# Substitutions in a nanobody against a plant ubiquitin-like protein

The target was a ubiquitin-like domain-containing protein from land plants (Embryophyta). The site lay across several of its strands and nearby loops, and the binder was a nanobody (VHH) of 122 residues.

Target sequence: MSMYIRVKRSKTTYFIQCEPTETILNVKEKLQNLTDQPATDQRLILVGTGEVLEDSKSLADQKVENDAVVALTLRKDDNEFEEVNIVRPNDYCQSVDGDGSKW

Starting nanobody: EVQLVESGGGLVQPGGSLRLSCAASGFTFSDYEMGWFRQAPGQEREFVAWIDWDGRTTYYSDSAKGRFTISRDNAKNTVYLQMNSLKPEDTGVYFCAKDTYDEEAGDWTHSWGQGTQVTVSS

A model of the two together, with the target as the first chain:
């Protein structure tokens, strides 16, 4: 049975259709076609758990369910990945005197 | 309160066309990504189309590509699904969806409309 996941980075959502038995590496290869970023520069994090998804394991092995949100972060210089940054709307109380809202 | 009201469904022959509308209220529509999903009886709800907040980026399921077009009119708080070349397998209830971050869950959820029935039959 096919599934999809929603991969989010900044203001962008990528919808990735996949099978539960596919590996995270397979997902990153699909994302490479959309982002022009090689799989080795990608890190995927399951938002609901905060866990980093491992390339060699399947979506099912890591409890990634249909419609799940996965954060994409890209490799920076020096073998580091950027921090998770997913933009969300703030409908109320846009305060110019605060530090800003977290997502 | 968030309200999503779908309309435009109906009975149509194979090869026909329908245009679905989803009227949105209760939130700042132009700040949110929106989508269309569908559900046939006895099946799980499946993704059809997605559009970002300003309408520049869209995604389609494999079954929708080339036949369906999602669009939005932020001045009217409305998202649309133009469905062409309809097939019997497109039959189902079509739901408008808003993507919302749920602070308590620490994750994204969908807000759904009540759905509009599309039936493709000769």
């Amino acid at each position: 049975m096919s599934m999809y996941i929603r991969v989010k980075r900044s203001k962008t959502t990528y919808f990735i259709q996949c099978e539960p038995t596919e590996t995270i590496l397979n997902v990153k290869e699909k994302l490479q076609n959309l982002t022009d970023q090689p799989a080795t520069d990608q890190r995927l994090i399951l938002v609901g758990t905060g866990e980093v998804l491992e390339d060699s394991k399947s979506l099912a092995d890591q409890k990634v369910e249909n419609d799940a949100v996965v954060a994409l972060t890209l490799r920076k210089d020096d073998n580091e990945f950027e921090e998770v940054n997913i933009v969300r709307p703030n409908d109320y109380c846009q305060s110019v005197d605060g530090d800003g809202s977290k997502w | 309160e968030v309200q999503l009201v779908e309309s435009g469904g109906g009975l149509v022959q194979p090869g026909g066309s329908l245009r679905l509308s989803c009227a949105a209220s209760g939130f700042t529509f132009s700040d949110y990504e929106m989508g269309w999903f569908r559900q046939a009886p006895g099946q799980e709800r499946e993704f059809v189309a997605w559009i970002d907040w300003d309408g520049r980026t869209t995604y389609y399921s494999d079954s929708a590509k080339g036949r369906f077009t999602i669009s939005r009119d932020n001045a009217k708080n409305t998202v649309y699904l133009q469905m062409n070349s309809l097939k019997p397998e497109d039959t189902g209830v079509y739901f408008c969806a808003k993507d919302t971050y749920d602070e308590e869950a620490g994750d994204w959820t969908h807000s759904w409309g009540q759905g509009t029935q599309v039936t493709v039959s000769s």

Numbering is sequential along each chain and follows no antibody scheme. At the site, the target's strands presented the basic residues R6 and K8 alongside Y4, T13, F15 and V69, while its loops contributed V47, G48, D67, I86, R88 and P89. All three of the nanobody's complementarity-determining regions (CDRs) met this surface, as did part of its framework.

Every structure and outcome here was computed, and none was measured by experiment. Each variant was made from the best design so far, called the parent, and compared with it.

1. The binding outlook for E103R, in CDR3, was likely neutral. The glutamate had formed a salt bridge with target R88, whereas the arginine placed a positive charge near that same residue. Trading attraction for repulsion is usually costly, so this pairing may have contributed little, or a new hydrogen bond from binder Y32 to the backbone of target N90 may have compensated. The starting design remained the parent.

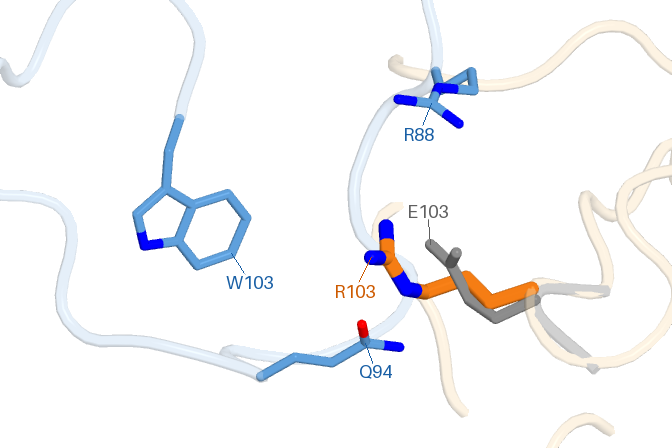
E103R is shown near target R88, Q94 and W103, with the old side chain in gray, the new one in orange and target residues in blue. The close-ups each come from a single predicted structure, whose polar contacts are dashed; the discussion ignores those that don't recur across predictions.

2. Our model suggested that A105L with W108Y, both in CDR3, enhanced recognition of the target. Neither alanine nor leucine at position 105 made a lasting target contact. At position 108, tryptophan had rested against target K8, V69 and I86, and tyrosine kept K8 and V69 while exchanging I86 for V47. Either ring can suit such a patch of aliphatic side chains, which includes the hydrocarbon stem of the lysine. The gain could not be assigned to either substitution, and both were carried forward.

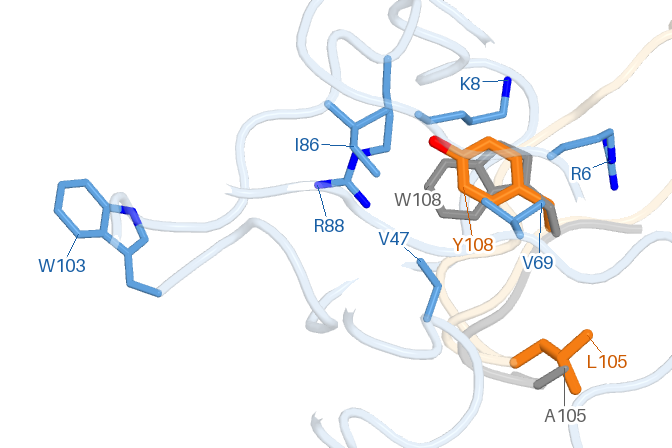
W108Y and A105L are shown with target K8, V47, V69 and I86.

3. As a variant of the parent, E33Y in CDR1 with D99T in CDR3 was predicted to be a far weaker binder. Binder E33 had formed a salt bridge with target K8 and a hydrogen bond to target T13, while binder D99 had paired with target R6 and K8. With both acids gone, the nanobody could not be placed reliably. This basic patch probably needed a negatively charged partner, although the separate importance of each acid was unresolved. The parent was kept.

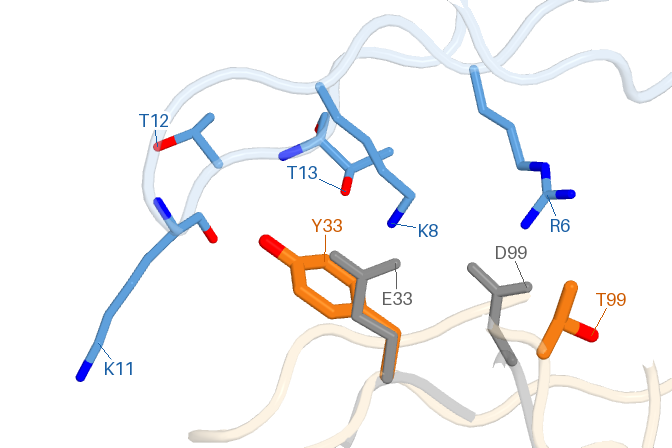
E33Y and D99T are laid onto the parent's pose beside target R6, K8 and T13.

4. Adding Y101F to CDR3 was expected to leave binding about the same. Phenylalanine lay against target R88 just as tyrosine had. Aromatic rings often pair with the flat guanidinium group of arginine, and the result suggested that the tyrosine hydroxyl added little here. The parent retained Y101.

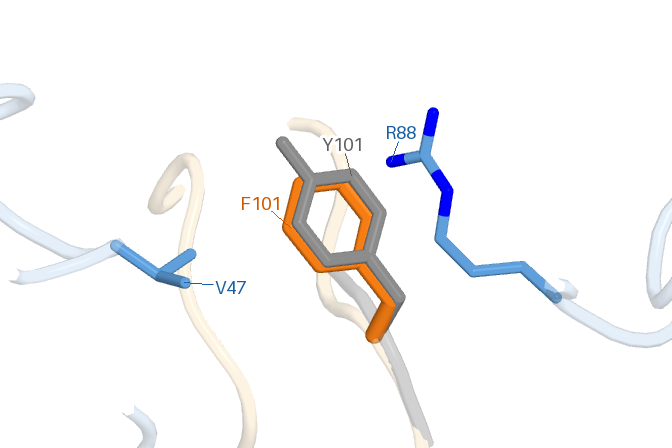
Y101F is shown with target V47 and R88.

5. For Y101N, at the same position, the predicted binding outlook was strongly negative. Tyrosine had leaned on target R88, but with the small, polar asparagine no dependable arrangement of the complex emerged. Read alongside the phenylalanine variant, this single substitution pointed to the ring, or at least its bulk, as the feature that mattered. It was not adopted.

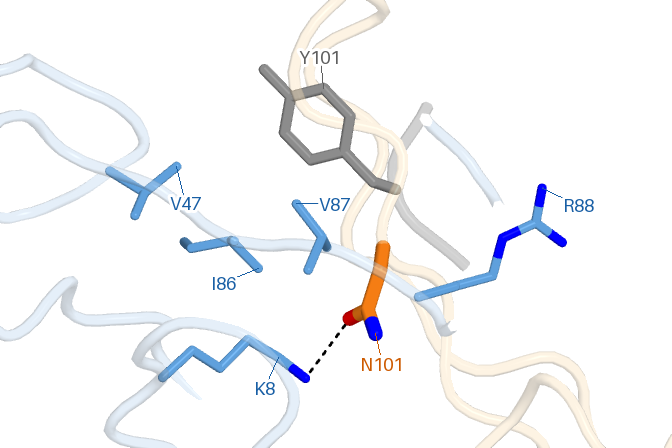
Y101N is shown with target K8, V47, I86 and R88.

6. The model indicated that Y32H, in CDR1, had little effect on recognition. Tyrosine had sat against target P89 and D91. Histidine stayed against the proline and formed a hydrogen bond to the aspartate. A new hydrogen bond need not be a net gain, since both partners must give up water to make it. The parent was unchanged.

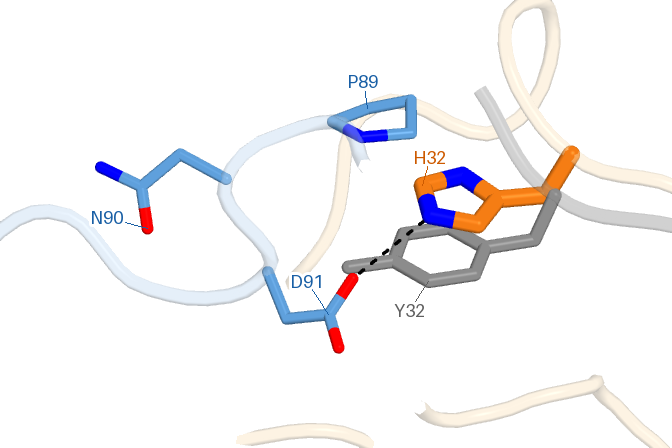
Y32H is shown with target P89, N90 and D91.

7. Relative to the parent, the CDR3 variant E103D with Y108R was computed to bind far more weakly. Binder E103 had paired with target R88, and binder Y108 had covered target K8, V47 and V69. The variant had no trustworthy placement from which to read new contacts. Because position 103 had tolerated even a charge reversal, the likelier cause was R108, which would bring a positive charge to a lysine and nonpolar valines. Neither substitution was kept.

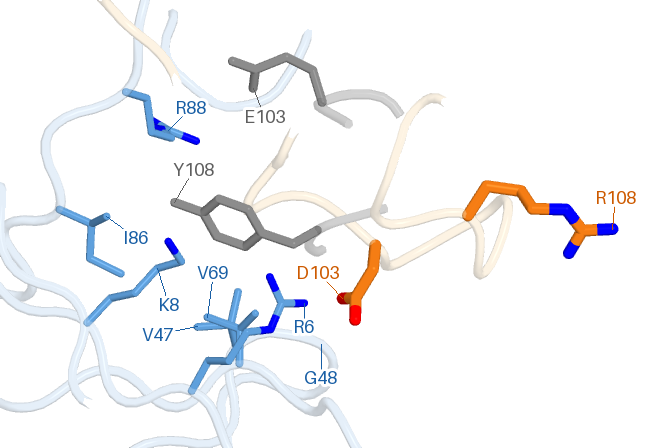
Y108R and E103D are laid onto the parent's pose near target K8, V47, V69 and R88.

8. Adding G106N and D107Y to CDR3 was expected to weaken binding. Binder G106 had grazed target V47 and G48, and binder D107 had rested on that same G48. In the variant, the asparagine only brushed target K102, and the tyrosine only skimmed target A68 and V69. The nanobody shifted, gaining contacts with target L34 and R6 but losing the salt bridge from its E33 to target K8. Larger side chains may have fitted this part of the loop poorly, and the parent stood.

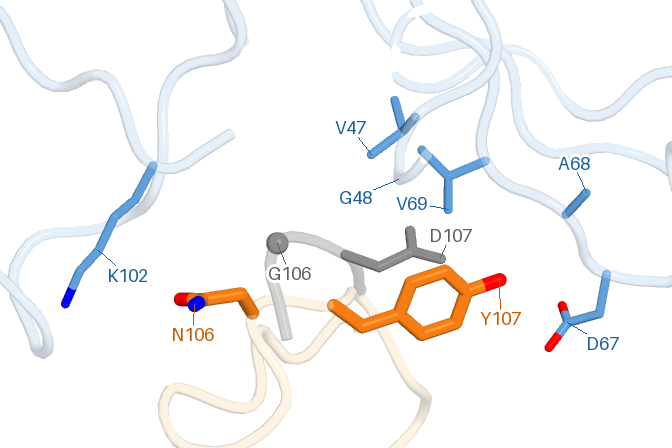
D107Y and G106N are shown with target V47, G48, A68, V69 and K102.

9. The binding outlook for Y108W with H110I, both in CDR3, was likely negative. Tryptophan gave up target V47 but touched K8, V69, I86 and R88, and its backbone formed a hydrogen bond to target R6. Isoleucine lay against target R6 and D67 but could not replace histidine's hydrogen bond to D67. A nonpolar side chain beside these charges was a plausible cause, though it was not tested alone. The pair was discarded.

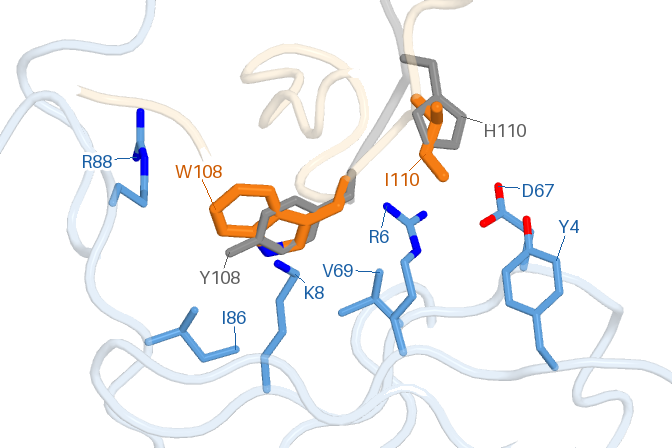
Y108W and H110I are shown with target R6, K8, D67, V69, I86 and R88.

10. Our model suggested that D31M, in CDR1, did not appreciably affect recognition. Aspartate and methionine both rested on target P89. That such different side chains served equally implied a contact with little chemical preference. The parent retained D31.

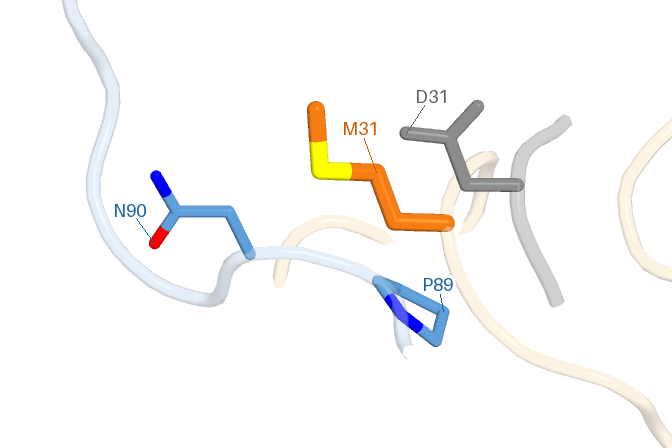
D31M is shown with target P89 and N90.

11. As a variant of the parent, H110R in CDR3 was predicted to be a stronger binder. Histidine's hydrogen bond to target D67 became a salt bridge. The arginine also came near the positive charge of target R6, and binder Y59 lost touch with target Y14, but the new ion pair apparently outweighed these costs. This reading also fitted the earlier isoleucine variant, which offered the aspartate no polar partner at this position. H110R was carried forward.

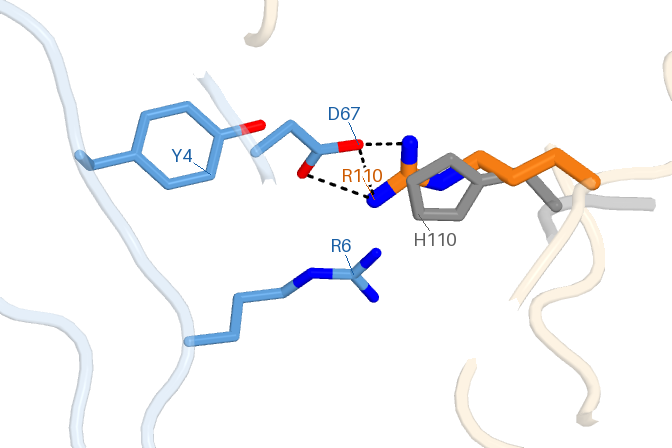
H110R is shown with target Y4, R6 and D67.

12. Adding W53E in CDR2 and Y108E in CDR3 was expected to make binding much weaker. Binder W53 had lain against target K11, and binder Y108 against target K8, V47, V69 and R88. With glutamates in their place, the model found no convincing complex. Acids might seem suited to such basic neighbors, but at position 108 a carboxylate would probably cover the valines poorly and be costly to bury. Neither substitution was adopted.

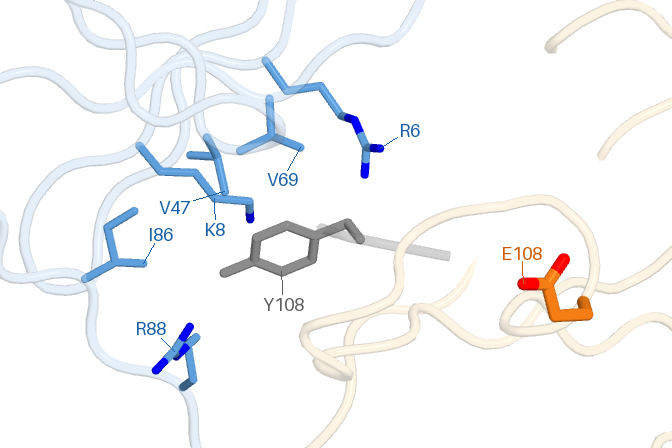
Y108E is laid onto the parent's pose among target K8, V47, V69 and R88.

13. For Y108P alone, the computed binding outlook was strongly negative. The ring that had spanned target K8, V47, V69 and R88 was gone, and the nanobody's placement became uncertain. Proline offers much less surface and also restricts the backbone, so lost packing, a distorted CDR3 or both could have been responsible. The parent was kept.

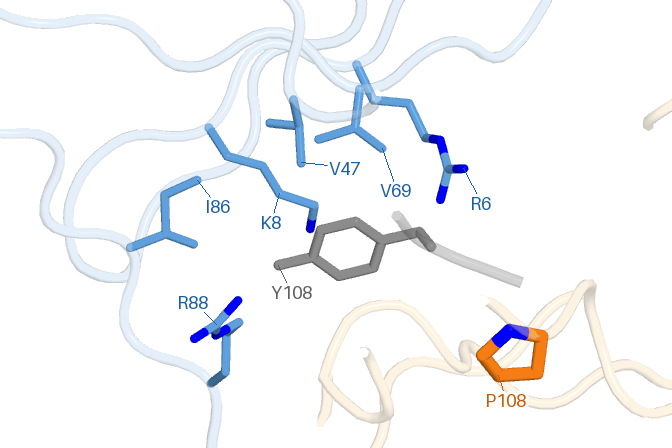
Y108P is laid onto the parent's pose among target K8, V47, V69 and R88.

14. The model indicated that T100S with D107K, both in CDR3, left recognition about the same. Position 100 had no persistent target contact with either side chain. Lysine at 107 gave up the aspartate's contact with target G48, while binder Y32 gained packing and a hydrogen bond with target D91. The G48 contact therefore seemed dispensable, or at least replaceable. The parent was unchanged.

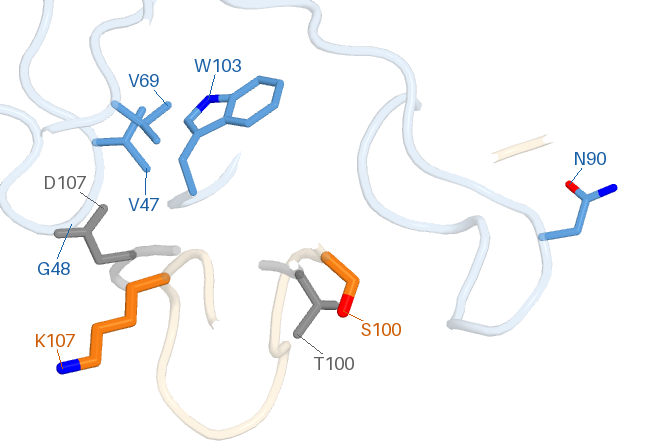
D107K and T100S are shown with target V47, G48, V69 and N90.

15. Relative to the parent, W53S in CDR2 with Y108W in CDR3 was predicted to bind more strongly. Serine at 53 lost the contact with target K11. Tryptophan at 108 kept target K8, V47, V69 and R88 and also reached I86, while binder E103 regained its salt bridge with target R88. Broader coverage by the larger ring may have helped. However, the opposite exchange had also been part of a predicted improvement, so tryptophan could not take sole credit. Both substitutions were carried forward.

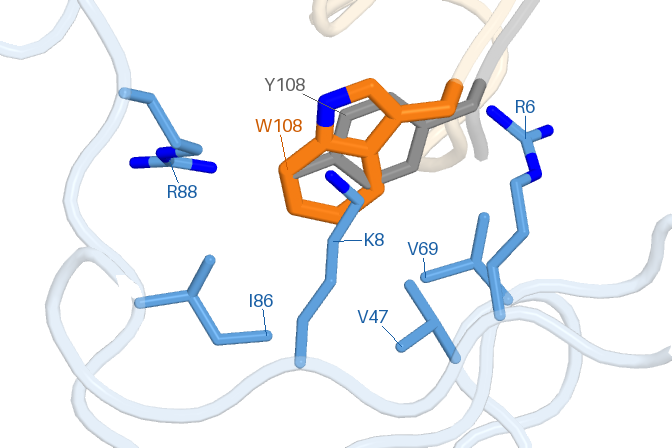
Y108W is shown with target K8, V47, V69, I86 and R88.

16. Adding E33N in CDR1 and Y59G in CDR2 was expected to weaken binding greatly. Asparagine kept the hydrogen bond to target T13 but lost the salt bridge with target K8, and glycine removed the ring that had met target F15. The nanobody moved, and its CDR3 lost contacts with target V47 and G48. New contacts, including binder F37 with target Y4 and binder D99 with target K8, evidently did not compensate. Either substitution could have contributed, and neither was kept.

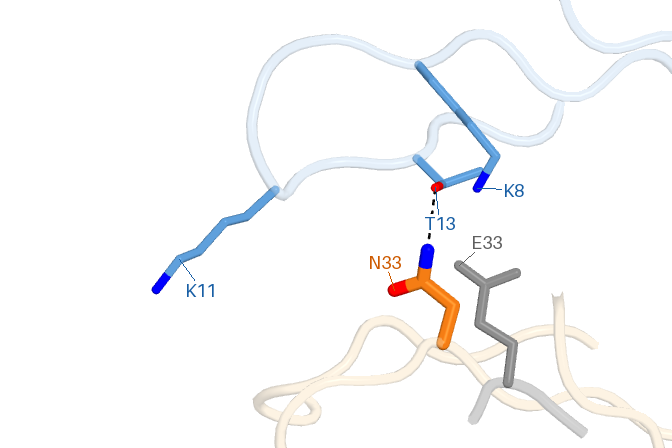
E33N is shown with target K8, K11 and T13.

The best design overall was variant 15. It differed from the start by W53S, A105L and H110R, since position 108 had returned to tryptophan. Its interface was modelled with confidence, and its predicted binding was far better than that of the starting nanobody.

Final nanobody: EVQLVESGGGLVQPGGSLRLSCAASGFTFSDYEMGWFRQAPGQEREFVAWIDSDGRTTYYSDSAKGRFTISRDNAKNTVYLQMNSLKPEDTGVYFCAKDTYDEELGDWTRSWGQGTQVTVSS

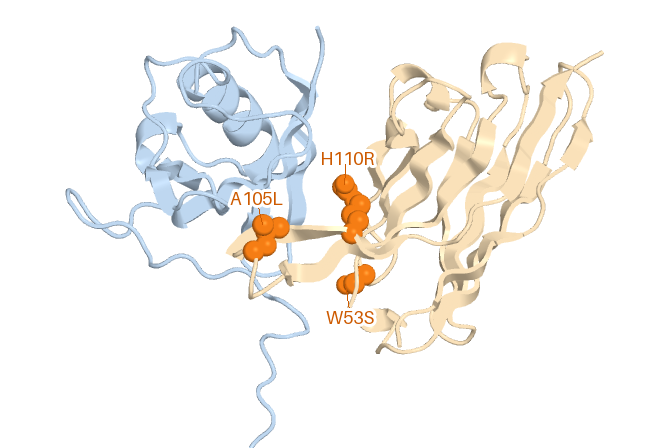
The whole final complex is shown with the target in pale blue, the binder in pale orange and the side chains that differ from the start as orange spheres.

Against this target, the predictions favored aromatic packing supported by complementary charges. In the binder's CDR3, that meant tyrosine or phenylalanine at 101 against target R88, tryptophan or tyrosine at 108 over target K8, V47 and V69, and arginine at 110 opposite target D67. H110R was the only improvement isolated by a single substitution. The predictions also favored keeping the acids at binder positions 33 and 99, facing target K8 and R6, and the ring at 59, facing target F15, although these were changed only in pairs. Binder F47 and W50 also covered target F15 but were never varied.

Binder positions 31, 32, 100 and 103 each tolerated a change without predicted benefit, and the contacts did not explain any contribution from S53 or L105. The changes to avoid, on these predictions, were losing the ring at 101, placing a charge or proline at 108, stripping the acids from opposite the basic patch, enlarging 106 and 107 together and, less certainly, making 110 nonpolar.